Q: An arginine on one strand of the target, a DUF2867 domain-containing protein from Alphaproteobacteria, meets both an aspartate and a phenylalanine of this antibody Fv.
The target is: MTKARAVPMPGNSVLAPLYAGADLLDAFAIRLPAGASDDLEVLARAGFERPAGWIRALTRIRDVVMATVGVKSSRAIGLAAAGRGPVIGYFPLLSKSATELVVGEDDSHLDFRVTIQLRTDAANGRELVVGTVVHCHNRLGRIYLTMIAPFHRAIARANLEQAARAMKI
The starting Fv is: VH: QVQLLESGAVLARPGTSVKISCKASGFTFTSKITHWVKQRPGQGLEWIGGNDVSFGVTMYDPKFQGRVTITADTSTSTVFMELSSLRSEDTAVYYCARPLRGSSLYWGQGTLVTVSS VL: DIQMTQSPSSLSASVGDRVTITCKASQDIGENLSWYQQKPEKAPKSLIYYADNLEDGVPSRFSGSGSGTDYTLTISSLQPEDFATYYCLQNNLFRGTFGGGTKVEIK

Structure prediction before any mutation:
């Protein structure tokens, strides 16, 4: 089973102008199995909308932490956005191409953007990449980011691995 | 309910500056990018610049670089566009617009700027 | 950077006609294309987002298609209220480029 690995933030992302000022930048990649869908939206939804049970438990823990510091939960964001346009999982879709999806949300304490890319690498073949950019507006946002960063990284890797697993058959 | 409310029409003399405002309300869960668009009488739409107030990034079309300044006041949810060294060809309607659904924009009502001698 | 070539620049049509307007991008823009209708003295109104999704309240006679570099707006049966100028826009989050516009006039 292929595991997700840390990679540099993709330089070819529409988010690249935001990298220099960010409070958090991280990216992960996973090699896709042979026969995986070529449709990036299918891949992204497979990983980020149907997480495994232990991923759902980690997401619940993250949401409880968010509620204790007054930041909107992923569930509340997704529900509010559903009437305003397309989402992937809980997050509004901001940009959509064959090789890149961008989701994100602006909040009073922090704003985030996530790029989801399908790329071909000479060493690794077809890969699914997720990159995250966060900007904090205040101290509460920085405290929240510090608290959730390890969970975010674990969830990002797990979502990629789920997408790859969903593509095996 | 989303709304973009622009400031009122302006009559200006050549060589002066104008600053117009765009106040947003009801935009929760979408990006805070504001675009500015120019339309001369009887002409098409022309992108001027954009501002992402959250990340502090401003981009300008090269044709306007150096004469246009886009700024924001987050406490009032208002974005401003200032155009300096006004010329007769700057007579136009100026729109602010914000993303609402992915690639599409929600538009303000427009601000007519008239430059006359 | 990205150029949008919209055609035709104008057309004359009668009520009930099928109208087709095209936009071509200088490079692959995926589905980051939207269509707008503008009537005189009014702000543009969004019709289509993500190339082929109809905005709420827009009549079903409007449709969008295309991806990559070639995009089409179609009005299946032109109505009197559809005489207007139409614009495409590519928008990659921070920067947009408009097509030159297509004025649809009464024949």
């Amino acid at each position: 089973m292929t595991k997700a690995r840390a990679v540099p933030m993709p330089g070819n992302s529409v988010l690249a102008p935001l990298y220099a000022g960010a409070d958090l930048l991280d990216a992960f990649a996973i090699r896709l199995p042979a026969g995986a869908s070529d449709d990036l939206e299918v891949l992204a939804r497979a990983g980020f909308e149907r997480p495994a049970g232990w991923i759902r438990a980690l997401t619940r823990i993250r949401d409880v932490v968010m509620a204790t510091v007054g930041v909107k939960s992923s569930r509340a964001i997704g529900l509010a956005a559903a009437g305003r346009g397309p989402v992937i999982g809980y997050f509004p879709l901001l940009s959509k191409s064959a090789t890149e999806l961008v989701v994100g949300e602006d909040d009073s304490h922090l704003d985030f953007r996530v790029t989801i890319q399908l790329r071909t690498d000479a060493a690794n073949g077809r890969e699914l990449v997720v990159g995250t950019v966060v900007h904090c507006h205040n101290r509460l946002g920085r405290i929240y980011l510090t608290m959730i960063a390890p969970f975010h990284r674990a969830i990002a890797r797990a979502n990629l691995e789920q997408a790859a697993r969903a593509m095996k058959i | 309910q989303v709304q973009l409310l622009e400031s009122g029409a302006v009559l200006a003399r050549p060589g002066t500056s104008v600053k117009i405002s765009c106040k947003a309300s009801g935009f929760t869960f979408t990006s805070k990018i504001t675009h500015w668009v120019k339309q001369r009488p009887g002409q098409g739409l022309e992108w001027i610049g954009g501002n992402d107030v959250s990340f502090g990034v401003t981009m300008y079309d090269p044709k306007f670089q150096g004469r246009v300044t886009i700024t924001a006041d987050t406490s009032t949810s208002t974005v401003f566009m200032e155009l300096s060294s006004l010329r007769s060809e700057d007579t136009a309607v100026y729109y602010c617009a914000r993303p609402l659904r992915g690639s599409s924009l929600y538009w303000g009502q427009g601000t007519l700027v008239t430059v006359s001698s | 950077d990205i150029q949008m070539t919209q055609s035709p620049s104008s057309l004359s049509a009668s009520v009930g006609d099928r109208v087709t307007i095209t936009c071509k991008a200088s490079q692959d823009i995926g589905e980051n294309l939207s269509w707008y209708q503008q009537k005189p003295e009014k702000a543009p109104k969004s019709l289509i987002y993500y190339a082929d999704n109809l905005e709420d309240g827009v009549p079903s006679r409007f449709s969008g298609s295309g991806s990559g570099t070639d995009y089409t707006l179609t009005i299946s049966s032109l109505q009197p209220e559809d005489f207007a100028t139409y614009y495409c826009l590519q928008n990659n989050l921070f920067r947009g480029t408009f097509g030159g516009g297509t004025k649809v006039e009464i024949k």
How do they fit together?

A: That arginine, R113, forms a salt bridge with HC D52 and lies against HC F55. HC and LC mark the binder's heavy and light chains, unprefixed residues are the target's, and numbering is sequential along each chain. All structures and outcomes here are computed predictions, not measurements.

Q: Does HC F27->D + HC S54->W give the target a stronger partner?

A: No, a far weaker one is predicted, with no reliable pose. HC S54 in CDR-H2 hydrogen-bonds to D106, D111 and H135, and tryptophan probably overfills that polar spot. HC F27 has no steady target contact, but losing it could disturb CDR-H1.

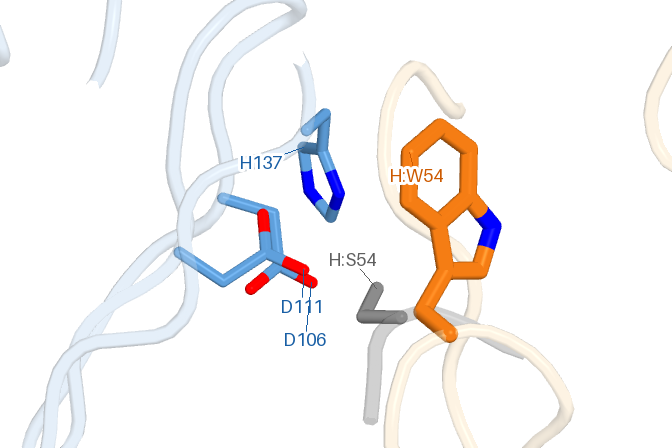
HC S54->W is shown by D106, D111 and H137, with the old side chain gray, the new one orange and target residues blue. Here and below, any dashes link polar atoms that lie close in one sampled model; only those that persist from model to model count as bonds in the text.

Q: Would HC F29->Y + HC S54->I tighten or loosen the grip?

A: Loosen it, in the model. HC F29 in CDR-H1 rests against K72, I77, A80 and E105, whereas tyrosine keeps only E105. Isoleucine touches D111 and H137 but lacks the serine's hydrogen bonds, and HC F55 loses V133. Either swap could be responsible.

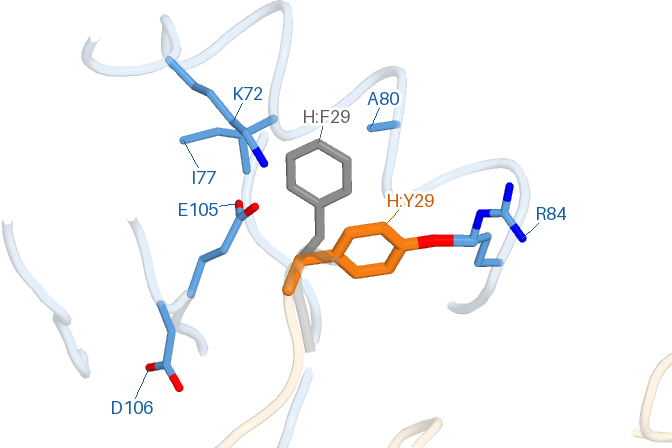
HC F29->Y is shown with K72, I77, A80 and E105.

Q: Would HC T28->L + HC D52->Y hurt the grip?

A: Yes, predicted binding weakens greatly, and no dependable complex emerges. HC T28 only grazes R84, so removing the charge that pairs HC D52 with R113 seems the likelier cause.

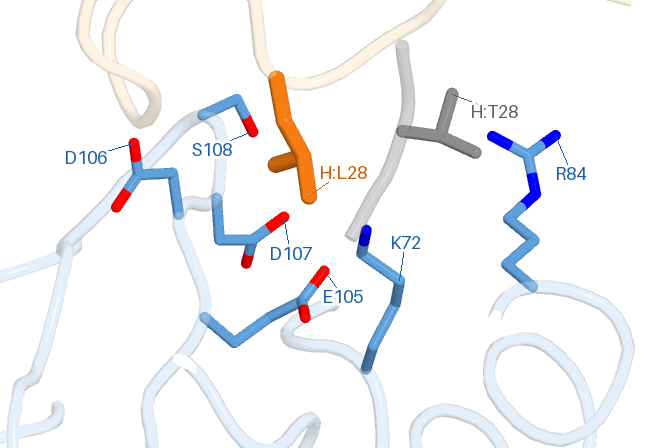
HC T28->L is laid onto the earlier design's pose, near R84, E105 and D106.

Q: How does LC Y50->K + LC F94->N change affinity?

A: It is expected to lower it sharply, leaving the pose uncertain. LC Y50 in CDR-L2 lies against P86, L93 and K96 and hydrogen-bonds to the backbone of L93 and S95. Lysine would put a positive charge beside K96, while asparagine would replace the CDR-L3 ring covering L18.

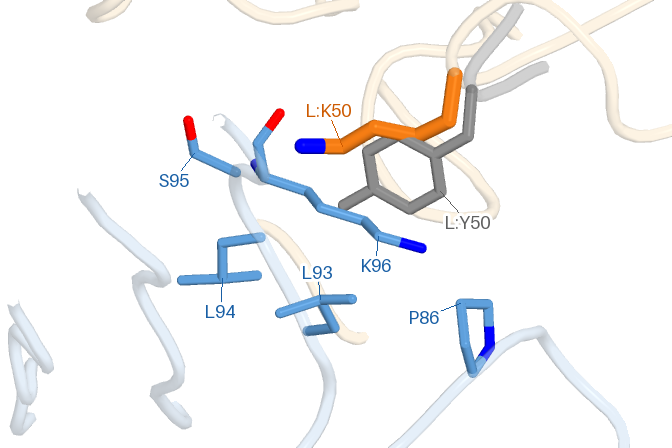
LC Y50->K is laid onto the earlier design's pose, among P86, L93, S95 and K96.

Q: Does HC T28->Y + LC F94->N sacrifice binding strength?

A: Yes, a great deal of predicted strength, and the binder cannot be placed reliably. LC F94->N recurs, hinting that a polar amide suits hydrophobic L18 poorly, though the bulky tyrosine near R84 may also contribute.

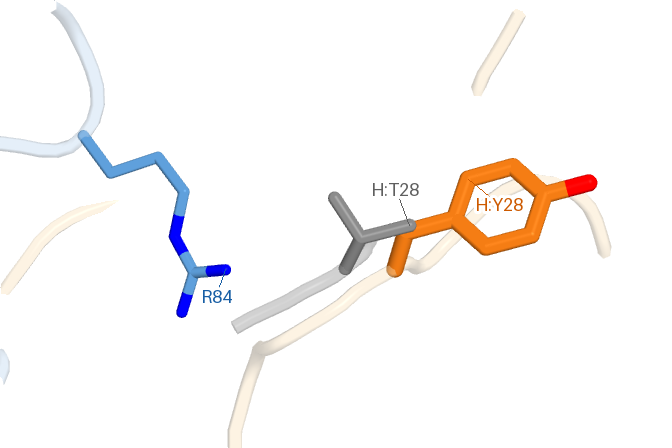
HC T28->Y is shown with R84.

Q: Is binding increased, decreased or unchanged by LC N92->V + LC L93->V?

A: Greatly decreased, by prediction, with no trustworthy pose. LC N92 sits against V14, and LC L93 brushes V14, L15, L94 and V102. Adjacent beta-branched valines might distort CDR-L3.

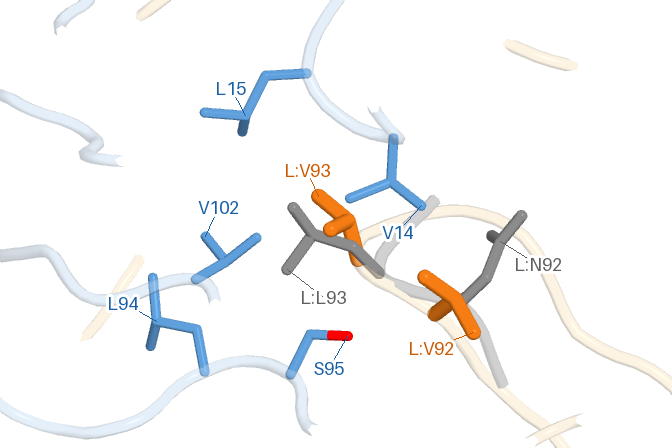
LC N92->V + LC L93->V is shown with V14, L15, L94, S95 and V102.

Q: Does LC I29->W make a stronger partner than the working design?

A: No, a roughly equivalent one is predicted, so the starting Fv remains the working design. This CDR-L1 position skims K96 before and S97 after, probably too peripheral for bulk to help. New contacts elsewhere, with R84 and S95, bring no clear benefit.

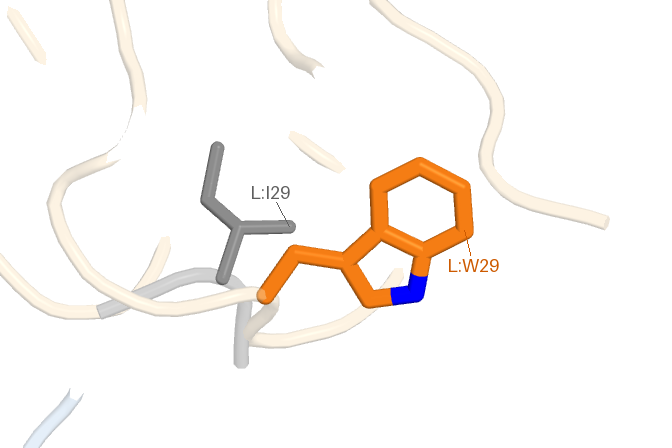
LC I29->W is shown with no target residue close enough to draw.

Q: Would LC E31->D tighten or loosen the hold?

A: Tighten it, the model says, and the swap is kept. Both CDR-L1 acids lie against K96, forming a salt bridge and a backbone-to-backbone hydrogen bond. The shorter aspartate may hold that pairing with less flexibility, and framework residue LC Y49 now reaches P86.

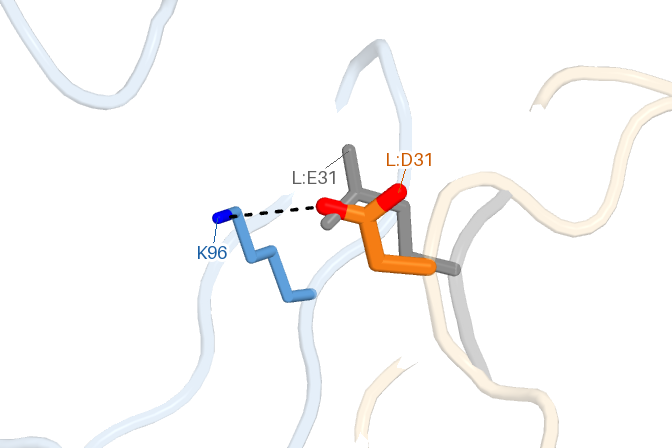
LC E31->D is shown with K96.

Q: Would HC V57->A + HC S103->P hurt the grip?

A: No, the modelled grip improves, and both join the working design. In CDR-H2, alanine keeps the valine's contact with P17 but gives up L18, which HC D52 now meets. Proline lightly touches L94, where serine had no steady contact, and may stiffen CDR-H3. Their contributions cannot be separated.

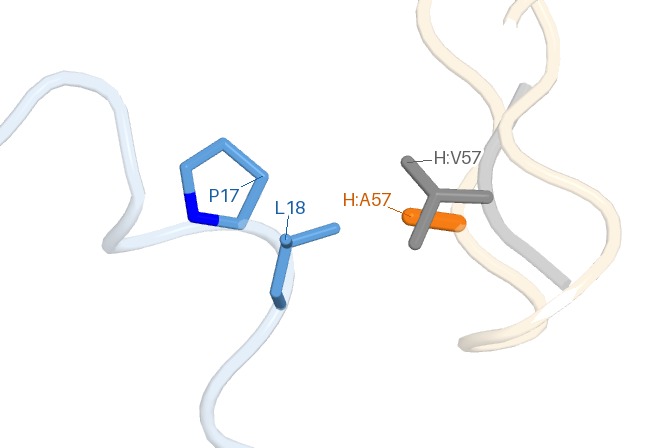
HC V57->A is shown with P17 and L18.

Q: How does LC R95->T change affinity?

A: It probably leaves computed affinity unchanged, and is not kept. Neither side chain makes steady contact with the target from this CDR-L3 position.

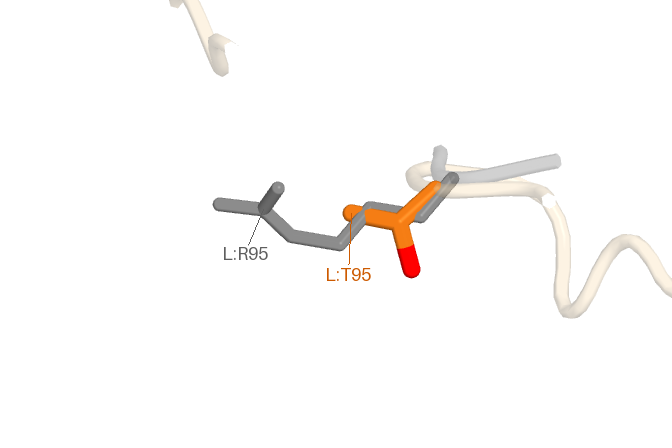
LC R95->T is shown with no target residue near enough to include.

Q: Does HC T28->E + HC F55->L sacrifice strength?

A: Yes, predicted strength falls steeply, without a convincing pose. The HC F55 ring nestles among L18, R113, V133, V134 and H135, and leucine lacks a flat aromatic face to lay against arginine or histidine. The glutamate introduced near R84 may share the blame.

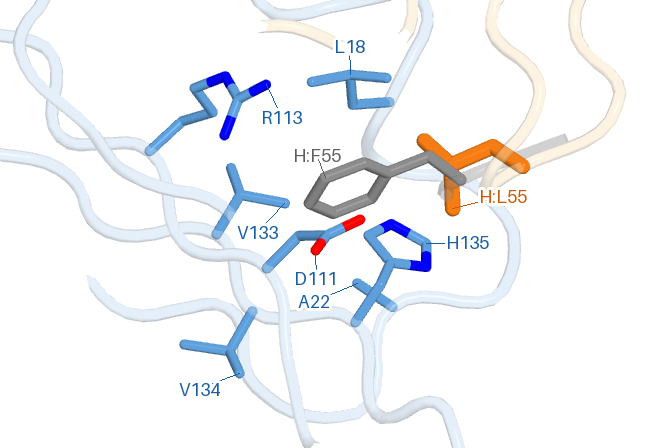
HC F55->L is shown among L18, R113, V133, V134 and H135.

Q: How would you classify the effect of HC G102->N on binding?

A: Decreased, in the prediction, so glycine stays. The light contacts of this CDR-H3 position move from L93 and L94 to G85 and P86. LC F94 gains P17, but HC K32 loses its backbone hydrogen bond to D106. The loop may need glycine's flexibility.

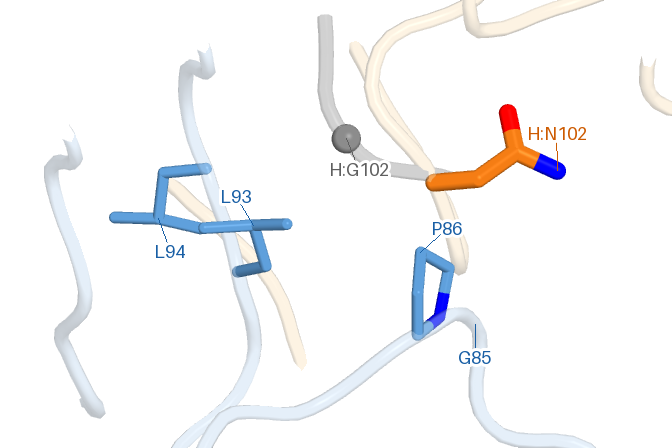
HC G102->N is shown with G85, P86, L93 and L94.

Q: Does HC S31->T + HC V53->A give the target a stronger partner?

A: Yes, a stronger one is predicted, and both carry forward. The CDR-H1 serine only brushes D106 and R113, while threonine, with its extra methyl, settles against L94 and R113. HC K32 gains a salt bridge to D106, HC S54 regains its hydrogen bond there, and LC Y49 returns to P86. HC position 53 has no steady contact either way, but could act indirectly.

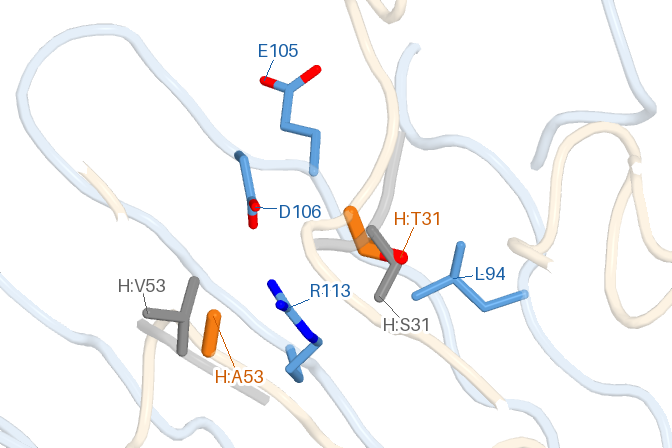
HC S31->T + HC V53->A is shown with L94, E105, D106 and R113.

Q: Would HC R101->K + LC F94->L tighten or loosen the grip?

A: Tighten it, as modelled, so the working design takes both. In CDR-H3, arginine skims G83, R84 and G85, whereas lysine rests firmly on G85. Leucine only grazes P17 and L18, where phenylalanine pressed on L18, but stays hydrophobic. LC L93 gains V14, and LC N92 bonds to S95 through its side chain instead of its backbone, although HC F29 loses E105. The gain may come from better-seated loops.

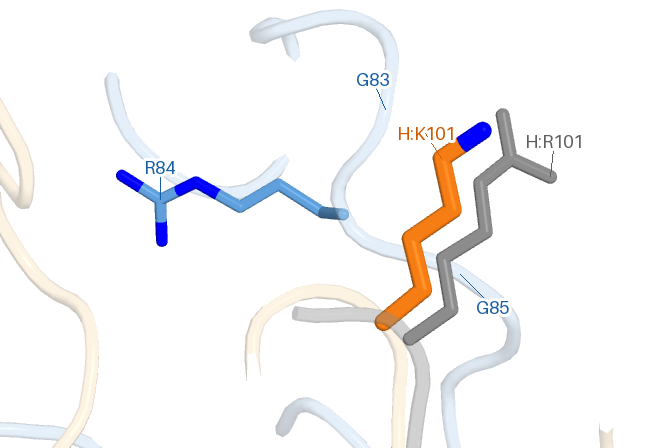
HC R101->K is shown with G83, R84 and G85.

Q: Would LC D28->V + LC I29->S hurt the grip?

A: No, binding is expected to hold steady, and neither is kept. Valine loses the aspartate's contact with A98, while serine still skims K96 and S97. HC T30 gains P92 and E105, perhaps offsetting losses such as the backbone hydrogen bond between LC D31 and K96.

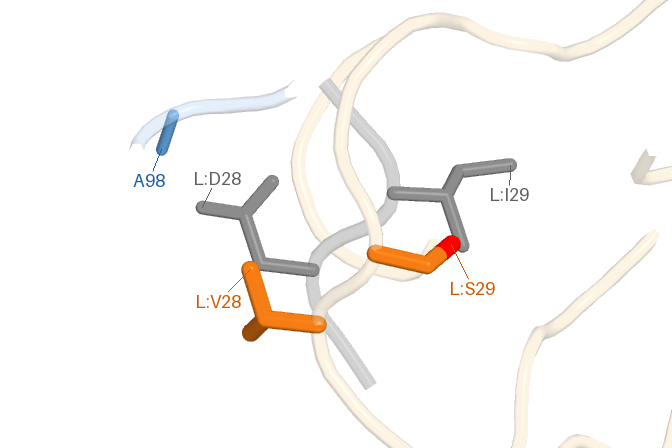
LC D28->V + LC I29->S is shown with A98.

Q: How does HC T31->Q change affinity?

A: It lowers predicted affinity, so threonine stays. Both residues meet L94 and R113, but the longer glutamine may nudge the interface: HC K32 no longer lies against D106, LC Y49 leaves P86, and LC N92 loses its hydrogen bond to S95.

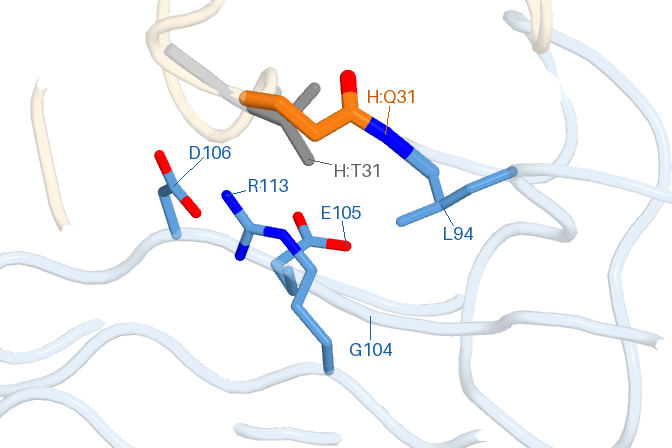
HC T31->Q is shown with L94, D106 and R113.

Q: Which design is best overall?

A: The one carrying HC S31->T + HC V53->A + HC V57->A + HC R101->K + HC S103->P + LC E31->D + LC F94->L. It is predicted to bind far better than the start, with a confidently modelled interface.
Its sequence is: VH: QVQLLESGAVLARPGTSVKISCKASGFTFTTKITHWVKQRPGQGLEWIGGNDASFGATMYDPKFQGRVTITADTSTSTVFMELSSLRSEDTAVYYCARPLKGPSLYWGQGTLVTVSS VL: DIQMTQSPSSLSASVGDRVTITCKASQDIGDNLSWYQQKPEKAPKSLIYYADNLEDGVPSRFSGSGSGTDYTLTISSLQPEDFATYYCLQNNLLRGTFGGGTKVEIK

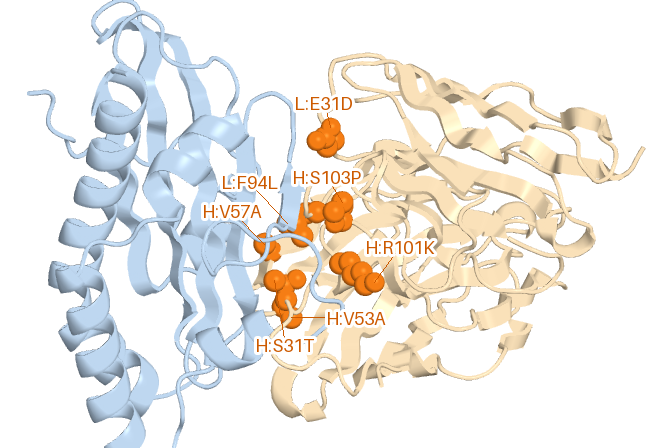
The whole final complex is shown with the target pale blue, the binder pale orange and side chains that differ from the start as orange spheres.

Q: What does this target want from a binder?

A: The predictions favor an acid at HC 52, an aromatic ring at HC 55 and a compact threonine at HC 31, all around R113. Nearby, D106 and D111 suit lysine at HC 32 and a small hydroxyl side chain at HC 54, while HC F29 covers I77. Along the stretch from L93 to K96, the models favor a short acid at LC 31, tyrosine at LC 50 and hydrogen-bonding asparagines at LC 32 and LC 92, with a hydrophobic residue at LC 94 facing L18.

They disfavor glutamine at HC 31 and asparagine at HC 102. Bulk at HC 54, replacement of HC T28, asparagine at LC 94, valines at LC 92 and LC 93, and loss of the central rings or charges also look risky, though that evidence comes only from trials of paired swaps. The predicted gains come from mostly modest swaps that preserve the central contacts.